The target was a DUF5082 domain-containing protein from Bacilli.

Target sequence: MTNEDVIKVIELQREHTRLLGQIEAYNKTLSKVEEARKLFNGLFDETEDKGVYAGITVVENKVINECQQAIKEINKISKEIDTLSGIESNETVTNLEEWKMLNR

Starting minibinder sequence: MSERRAEERAELIEFLEELIDLVVRFLSGEKPPRSEEERERFVDELIEALGPAELDDEAQRFYAALVALRRAVKRLRAR

Here is the predicted structure of the unmutated complex.
Amino acid sequence: MTNEDVIKVIELQREHTRLLGQIEAYNKTLSKVEEARKLFNGLFDETEDKGVYAGITVVENKVINECQQAIKEINKISKEIDTLSGIESNETVTNLEEWKMLNR
Amino acid sequence: MSERRAEERAELIEFLEELIDLVVRFLSGEKPPRSEEERERFVDELIEALGPAELDDEAQRFYAALVALRRAVKRLRAR
Repeated sequence: MTNEDVIKVIELQREHTRLLGQIEAYNKTLSKVEEARKLFNGLFDETEDKGVYAGITVVENKVINECQQAIKEINKISKEIDTLSGIESNETVTNLEEWKMLNR
Repeated sequence: MSERRAEERAELIEFLEELIDLVVRFLSGEKPPRSEEERERFVDELIEALGPAELDDEAQRFYAALVALRRAVKRLRAR
């Protein structure tokens, strides 16, 4: 490995760690969503309750999509690190559910 | 008894504030607010300067979510 390759691997590992933290934080948010829905049980008038539930769902869907994008980026980074390090790997994680299983 | 309900309300407010922060990050894109003061200015400017009709479909949903979540927090804190 060249010195340039070593520096690149270190940078990729830092980004990989950042994305793992992002996914973990998002997973904590997703786990709280169901509790929040239970707590709203009639706290506001009809219109406000519907708006809040819709707002929570919009955020939930975006977070799921962001997690899926982060997992794709982690897979790309892992393959790039393996290539620079001379390691061959065919293991990939393609969705949020697989990620939760592997990173419990 | 009212202590338990106050704790549940506080937990809900905190979670809604977390969701508001996420919506602001999604709407701000490349340069999210770095402090709570900057976040509030960004939100105030967005609500006052731009209506949802000037945003694409996804941004319109985030704008509506922002308005609903902020209103919910205000209502919970007033109770």

All structures were computed, and each effect came from comparing predicted interfaces, not from measurement.

The predicted grip of the p.Phe26Met variant on the target loosened relative to the baseline, meaning the best binder so far, here the starting design. In binder helix 1, Phe26 had rested against target Lys62. Methionine kept that contact and reached target Tyr26, but binder Leu16 and Leu22 lost their packing on target Phe40 and Val59, respectively. A flexible chain may have supported this part of the helix less well than a rigid ring. The mutation was discarded.

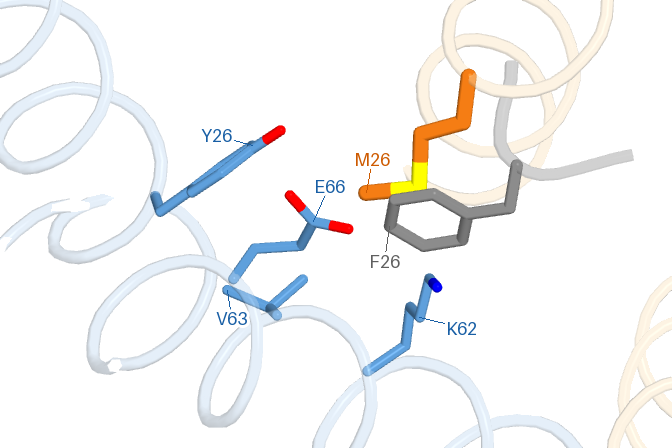
The p.Phe26Met site, with the old side chain in gray, the new one in orange, and target Tyr26, Lys62, Val63 and Glu66 in blue. Dashes in these pictures mark polar contacts in a single prediction; the text counts only contacts that most of the models share.

Versus the baseline, p.Leu16Met was predicted to bind far worse. Leu16, in binder helix 1, had packed against target Phe40, whereas methionine only grazed target Val52. Both side chains are hydrophobic, so the loss probably reflected shape, with branched leucine filling the space better. Leucine was retained.

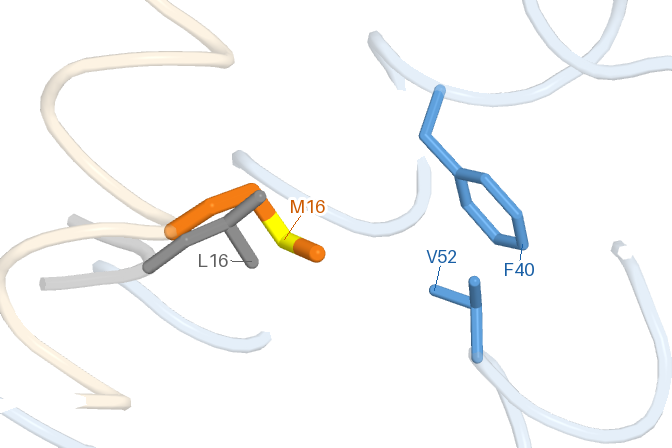
The p.Leu16Met site with target Phe40 and Val52.

All told, the p.Ala68Phe variant was predicted to bind the target more strongly. Both the old and new residues, in binder helix 3, lay against target Gly51. Glycine has no side chain and leaves an open patch on a helix, which a ring could plausibly cover more fully than a methyl group. Elsewhere, binder Glu18 gained a hydrogen bond to target Thr29, and binder Leu16 lost contact with target Phe40. This variant became the baseline.

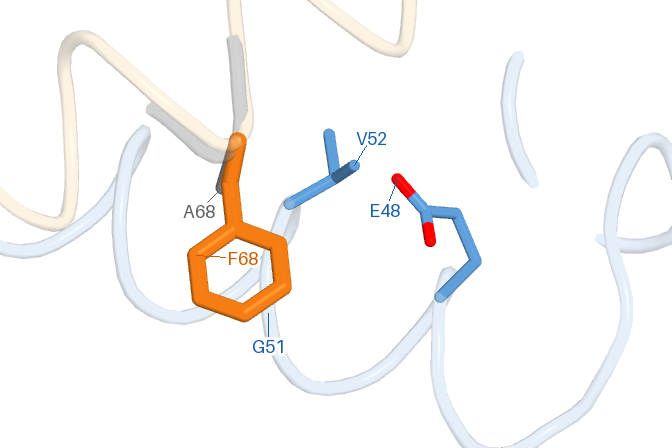
The p.Ala68Phe site with target Glu48, Gly51 and Val52.

The computed binding outcome for p.Glu8Leu + p.Arg71His, compared with the baseline, was a large loss. In binder helix 1, Leu8 packed on target Leu39 as glutamate had. In helix 3, Arg71 had just brushed target Glu48, and histidine made no stable contact. Binder Arg5 and Leu12 picked up target Leu43, while the binder's Glu18 hydrogen bond and Leu22 packing disappeared. Shorter, mostly neutral histidine may have been a poorer neighbor for an acidic residue, but the effects of the two mutations could not be separated. Neither was kept.

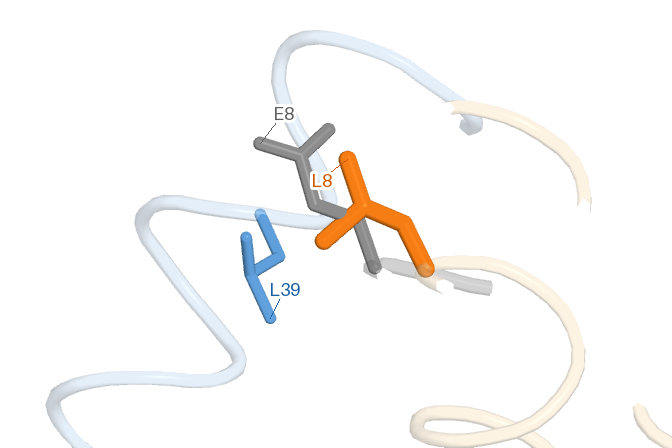
The p.Glu8Leu site with target Leu39.

For p.Phe26Tyr, the predicted binding verdict was strongly unfavorable. Tyrosine preserved the packing on target Lys62 and added target Glu66, and binder Arg5 gained a hydrogen bond to the backbone of target Gly42. However, binder Glu18 lost its hydrogen bond to target Thr29, and binder Leu22 came away from target Val59. The added hydroxyl may have been difficult to accommodate without shifting helix 1, suggesting that an aromatic ring alone was not sufficient. Phe26 stayed.

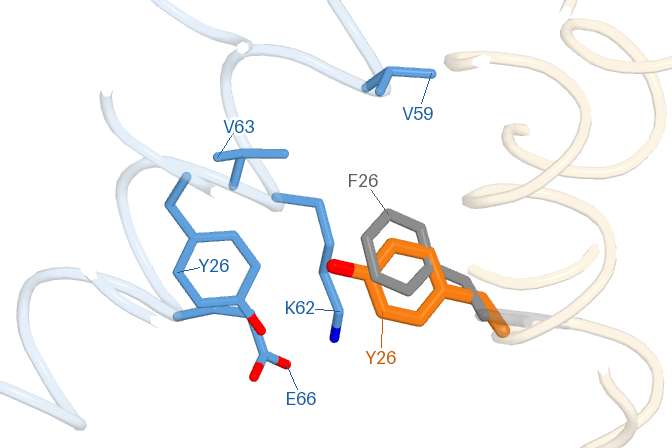
The p.Phe26Tyr site with target Tyr26, Val59, Lys62, Val63 and Glu66.

The modelled grip of the p.Arg61Asn + p.Ala72Ser variant on the target loosened sharply. Both positions lay in binder helix 3. Asn61 maintained arginine's contact with target Val58, but where Ala72 had packed on target Val52, serine only skimmed target Phe40, Phe44 and Val52. Despite new helix 1 contacts with target Leu39 and Leu43, binder Leu19 lost target Ile56 and Val59. A hydroxyl in such nonpolar surroundings could have been costly, although neither mutation was tested alone. The pair was dropped.

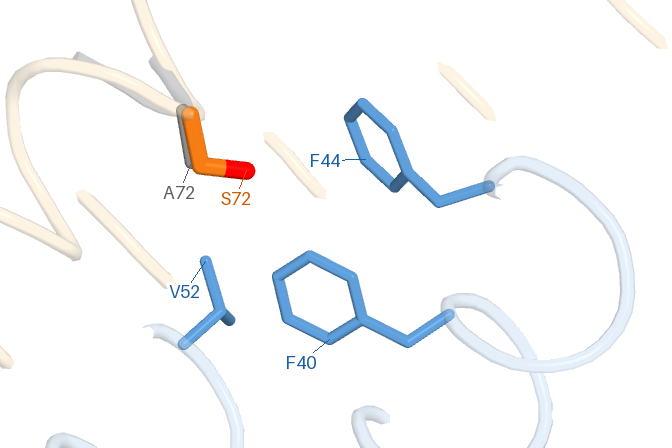
The p.Ala72Ser site with target Phe40, Phe44 and Val52.

Against the baseline, p.Phe15Leu + p.Phe62Leu was expected to bind better. In binder helix 1, Leu15 kept phenylalanine's contacts with target Lys32 and Ala36 and exchanged target Val33 for Glu35. In helix 3, Leu62 still packed on target Val58 and Lys62. Binder Glu18 now lay against target Lys32, and binder Glu11 reached target Leu39, though close to the like charge of target Glu35. Binder Leu19 lost target Ile56 and Val59. The smaller side chains may have let the helices settle differently, but the gain could be credited only to the pair. Both mutations entered the baseline.

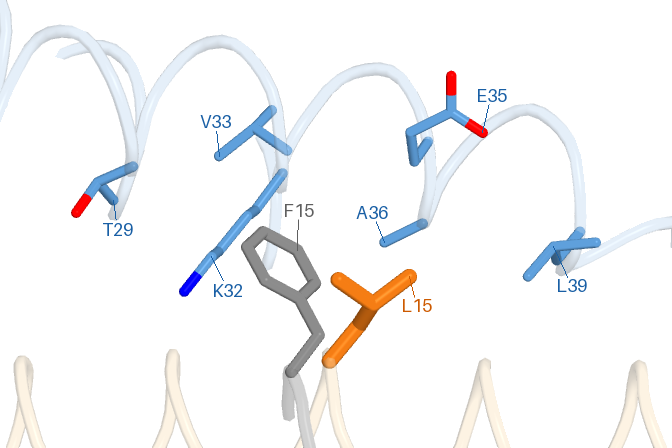
The p.Phe15Leu site with target Lys32, Val33, Glu35 and Ala36.

Overall, the p.Glu11Lys variant was predicted to bind the target about as well as the baseline. This charge reversal in binder helix 1 removed the like-charge pairing with target Glu35 and preserved packing on target Leu39, but lysine formed no salt bridge. In helix 3, binder Arg75 gained a salt bridge to target Asp49, while binder Arg71 lost one to target Glu48. These changes may have offset each other, or relieving the repulsion may have been worth little by itself. The baseline was unchanged.

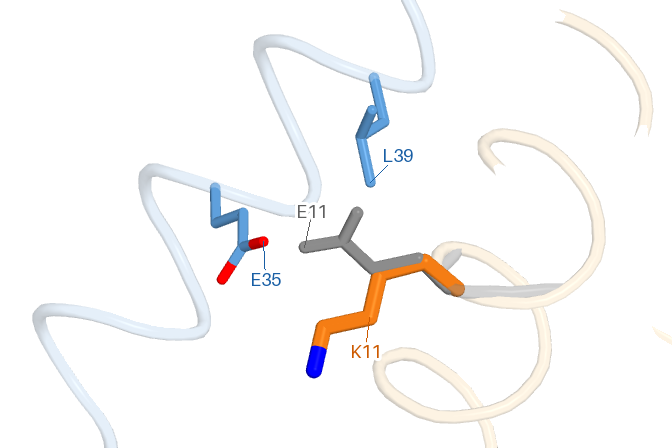
The p.Glu11Lys site with target Glu35 and Leu39.

The predicted binding outcome for p.Phe68Tyr, relative to the baseline, was essentially even. In this baseline, binder Phe68 covered target Glu48 as well as Gly51, and tyrosine did the same. Binder Arg79 gained a hydrogen bond to the backbone of target Leu43, and binder Arg71 lost its packing on target Glu48. The ring seemed to be the useful feature here, with the hydroxyl merely tolerated. Phe68 was retained.

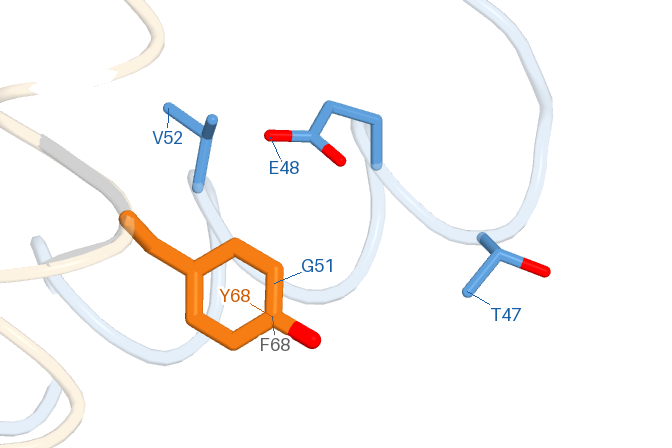
The p.Phe68Tyr site with target Thr47, Glu48, Gly51 and Val52.

Turning to p.Leu12Ile + p.Leu62Ile, the computed binding verdict was unfavorable. In binder helix 1, Ile12 held on to target Leu39 and Phe40 but traded Ala36 for Leu43. In helix 3, Ile62 kept target Lys62 and lost Val58. Binder Phe68 and Arg71 also stopped packing on target Glu48. Isoleucine branches closer to the backbone than leucine and suits helices less well, which could have mattered at either site. Both leucines stayed.

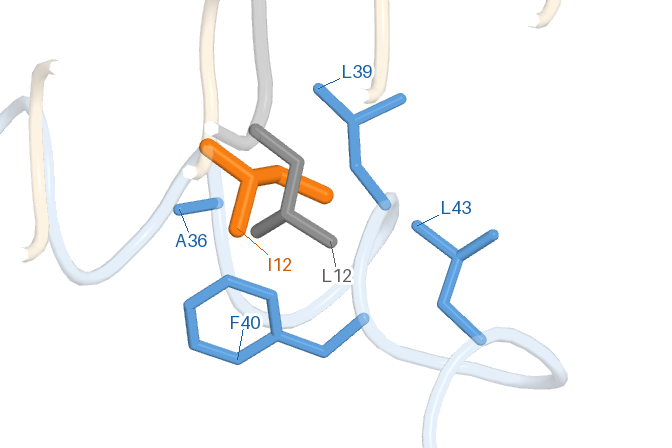
The p.Leu12Ile site with target Ala36, Leu39, Phe40 and Leu43.

The predicted grip of the p.Glu11Arg variant on the target tightened. Binder Glu11 had placed a negative charge beside target Glu35, whereas arginine packed against that residue and formed a salt bridge with it. Contact with target Leu39 persisted, and no other contacts changed. Since lysine had brought no clear gain, the benefit probably came from arginine's longer reach and broad guanidinium group rather than from positive charge alone. The mutation was carried into the baseline.

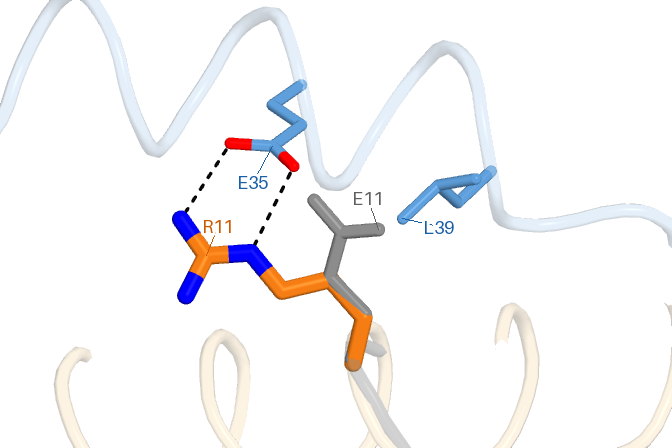
The p.Glu11Arg site with target Glu35 and Leu39.

Compared with the baseline, p.Leu15Lys was predicted to bind worse. Binder Leu15 had packed on target Lys32, Glu35 and Ala36. Lysine kept Ala36 and formed a salt bridge with Glu35, but gave up its predecessor's packing on the other two. Binder Arg11 also stopped packing on target Glu35, and binder Arg71 lost its bridge to target Glu48. A second cation at a glutamate that already had a partner apparently did not repay the lost nonpolar contact. Leu15 was kept.

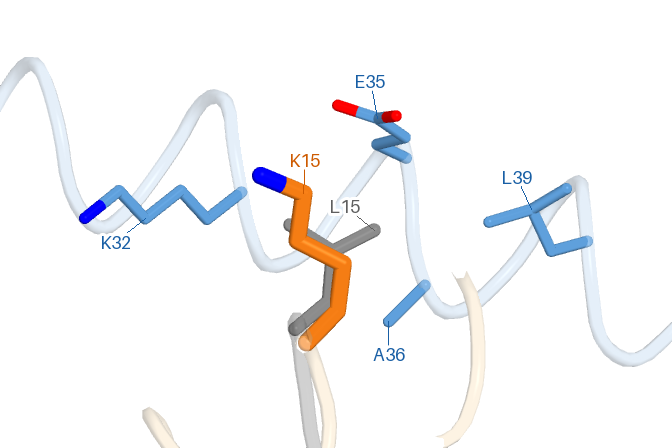
The p.Leu15Lys site with target Lys32, Glu35, Ala36 and Leu39.

On balance, the p.Leu12Tyr variant was expected to bind the target more weakly. Tyrosine retained leucine's contacts with target Ala36, Leu39 and Phe40 and added Leu43. In helix 3, binder Ala72 gained target Val52 and binder Arg75 bridged to target Asp49, but binder Leu62 lost target Val58, and binder Phe68 and Arg71 lost interactions with target Glu48. The bulky, polar-tipped ring may have fitted this hydrophobic patch only by displacing the other helix. The mutation was not adopted.

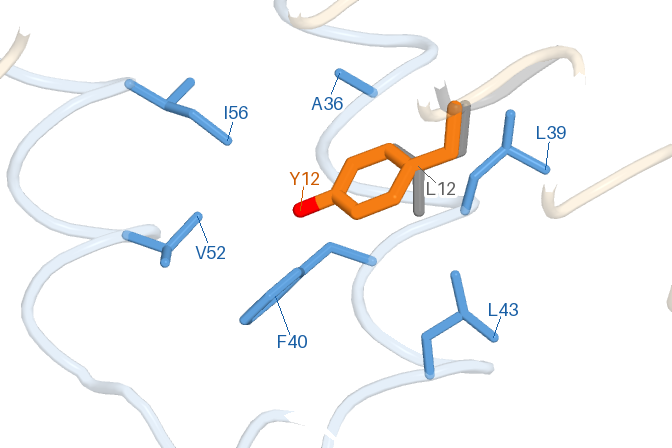
The p.Leu12Tyr site with target Ala36, Leu39, Phe40 and Leu43.

The modelled binding outcome for p.Arg79Tyr, with the baseline as reference, was a wash. Arg79, in the binder's C-terminal loop, had hydrogen-bonded to the backbone of target Leu43 and packed on target Leu43 and Phe44. Tyrosine made only glancing contact with Leu43. The lost interactions seemed to contribute little, perhaps because chain ends tend to be mobile. Arg79 remained.

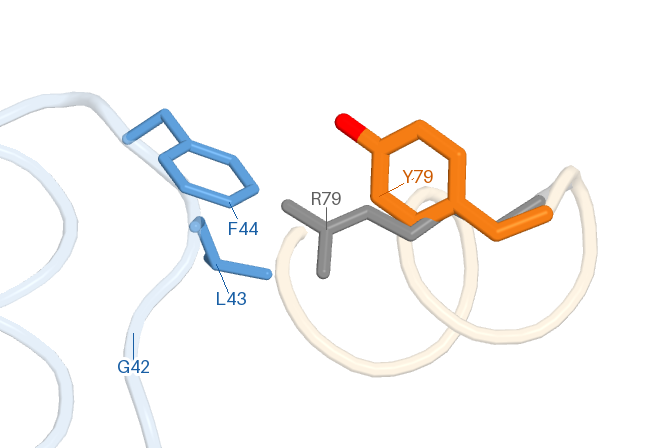
The p.Arg79Tyr site with target Gly42, Leu43 and Phe44.

For p.Arg79Asp, the predicted binding verdict was neutral. Aspartate reversed the charge, gave up arginine's hydrogen bond and packing at target Leu43 and Phe44, and found no lasting partner. Together with the tyrosine result, this suggested that the terminal side chain carried little of the interface. The baseline stood.

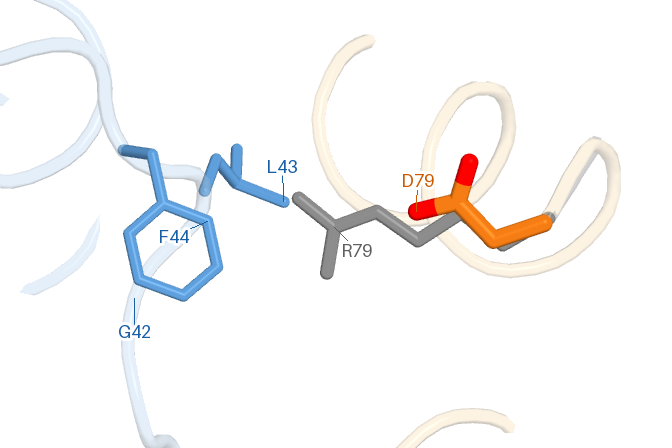
The p.Arg79Asp site with target Gly42, Leu43 and Phe44.

The computed grip of the p.Phe26Met variant, now built on the updated baseline, loosened. Binder Phe26 by this point packed on target Tyr26, Lys62, Val63 and Glu66, of which methionine kept only Lys62. Binder Leu62 also lost target Val58, and binder Phe68 and Arg71 lost interactions with target Glu48, despite some new contacts elsewhere. The same result in two backgrounds supported a preference for phenylalanine's flat, nonpolar ring. The mutation was discarded.

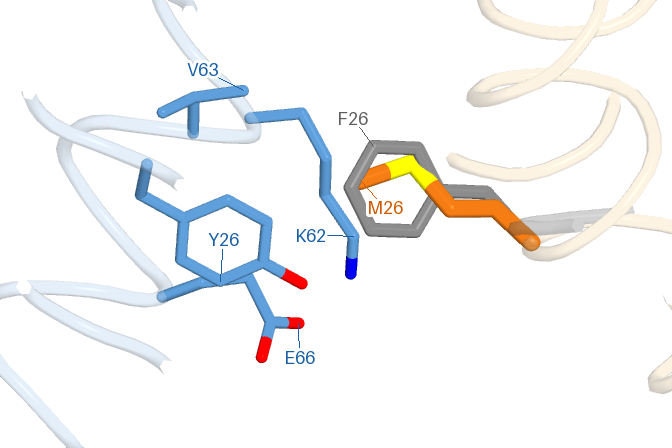
The p.Phe26Met site in the updated baseline, with target Tyr26, Lys62, Val63 and Glu66.

The best design overall carried p.Glu11Arg + p.Phe15Leu + p.Phe62Leu + p.Ala68Phe. It was predicted to bind far better than the starting design, and its interface was modelled with confidence.

Final minibinder sequence: MSERRAEERARLIELLEELIDLVVRFLSGEKPPRSEEERERFVDELIEALGPAELDDEAQRLYAALVFLRRAVKRLRAR

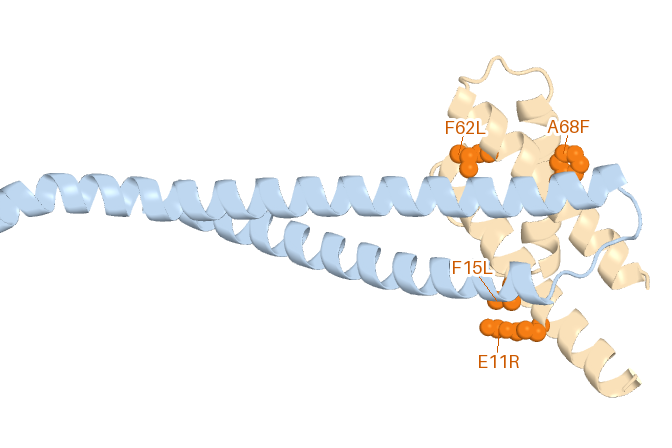
The whole final complex, with the target in pale blue, the binder in pale orange and the side chains that differ from the start as orange spheres.

The predictions favored a binder that laid two helices on the target, with closely fitted nonpolar side chains flanked by complementary charges. In helix 1, they favored Leu12 against target Ala36, Leu39 and Phe40, Leu16 against target Ile56, and Phe26 among target Tyr26, Lys62, Val63 and Glu66. In helix 3, they favored an aromatic ring at position 68, either phenylalanine or tyrosine, over target Gly51 and Glu48. Leu15, facing target Lys32, Glu35 and Ala36, and Leu62, facing target Val58 and Lys62, were preferred to phenylalanines as a pair. Arg11 was the favored partner for target Glu35. The final model also paired binder Glu18, Glu58 and Arg71 with target Lys32, Lys62 and Glu48, respectively, though none of these positions was tested alone. Binder position 79 tolerated very different side chains.

The predictions argued against methionine at binder positions 16 and 26, tyrosine at 12 and 26, and lysine at 15. Three combinations were disfavored without a separable cause: Leu8 with His71, Asn61 with Ser72, and Ile12 with Ile62. An added contact or salt bridge was generally not predicted to help when it came at the expense of existing packing.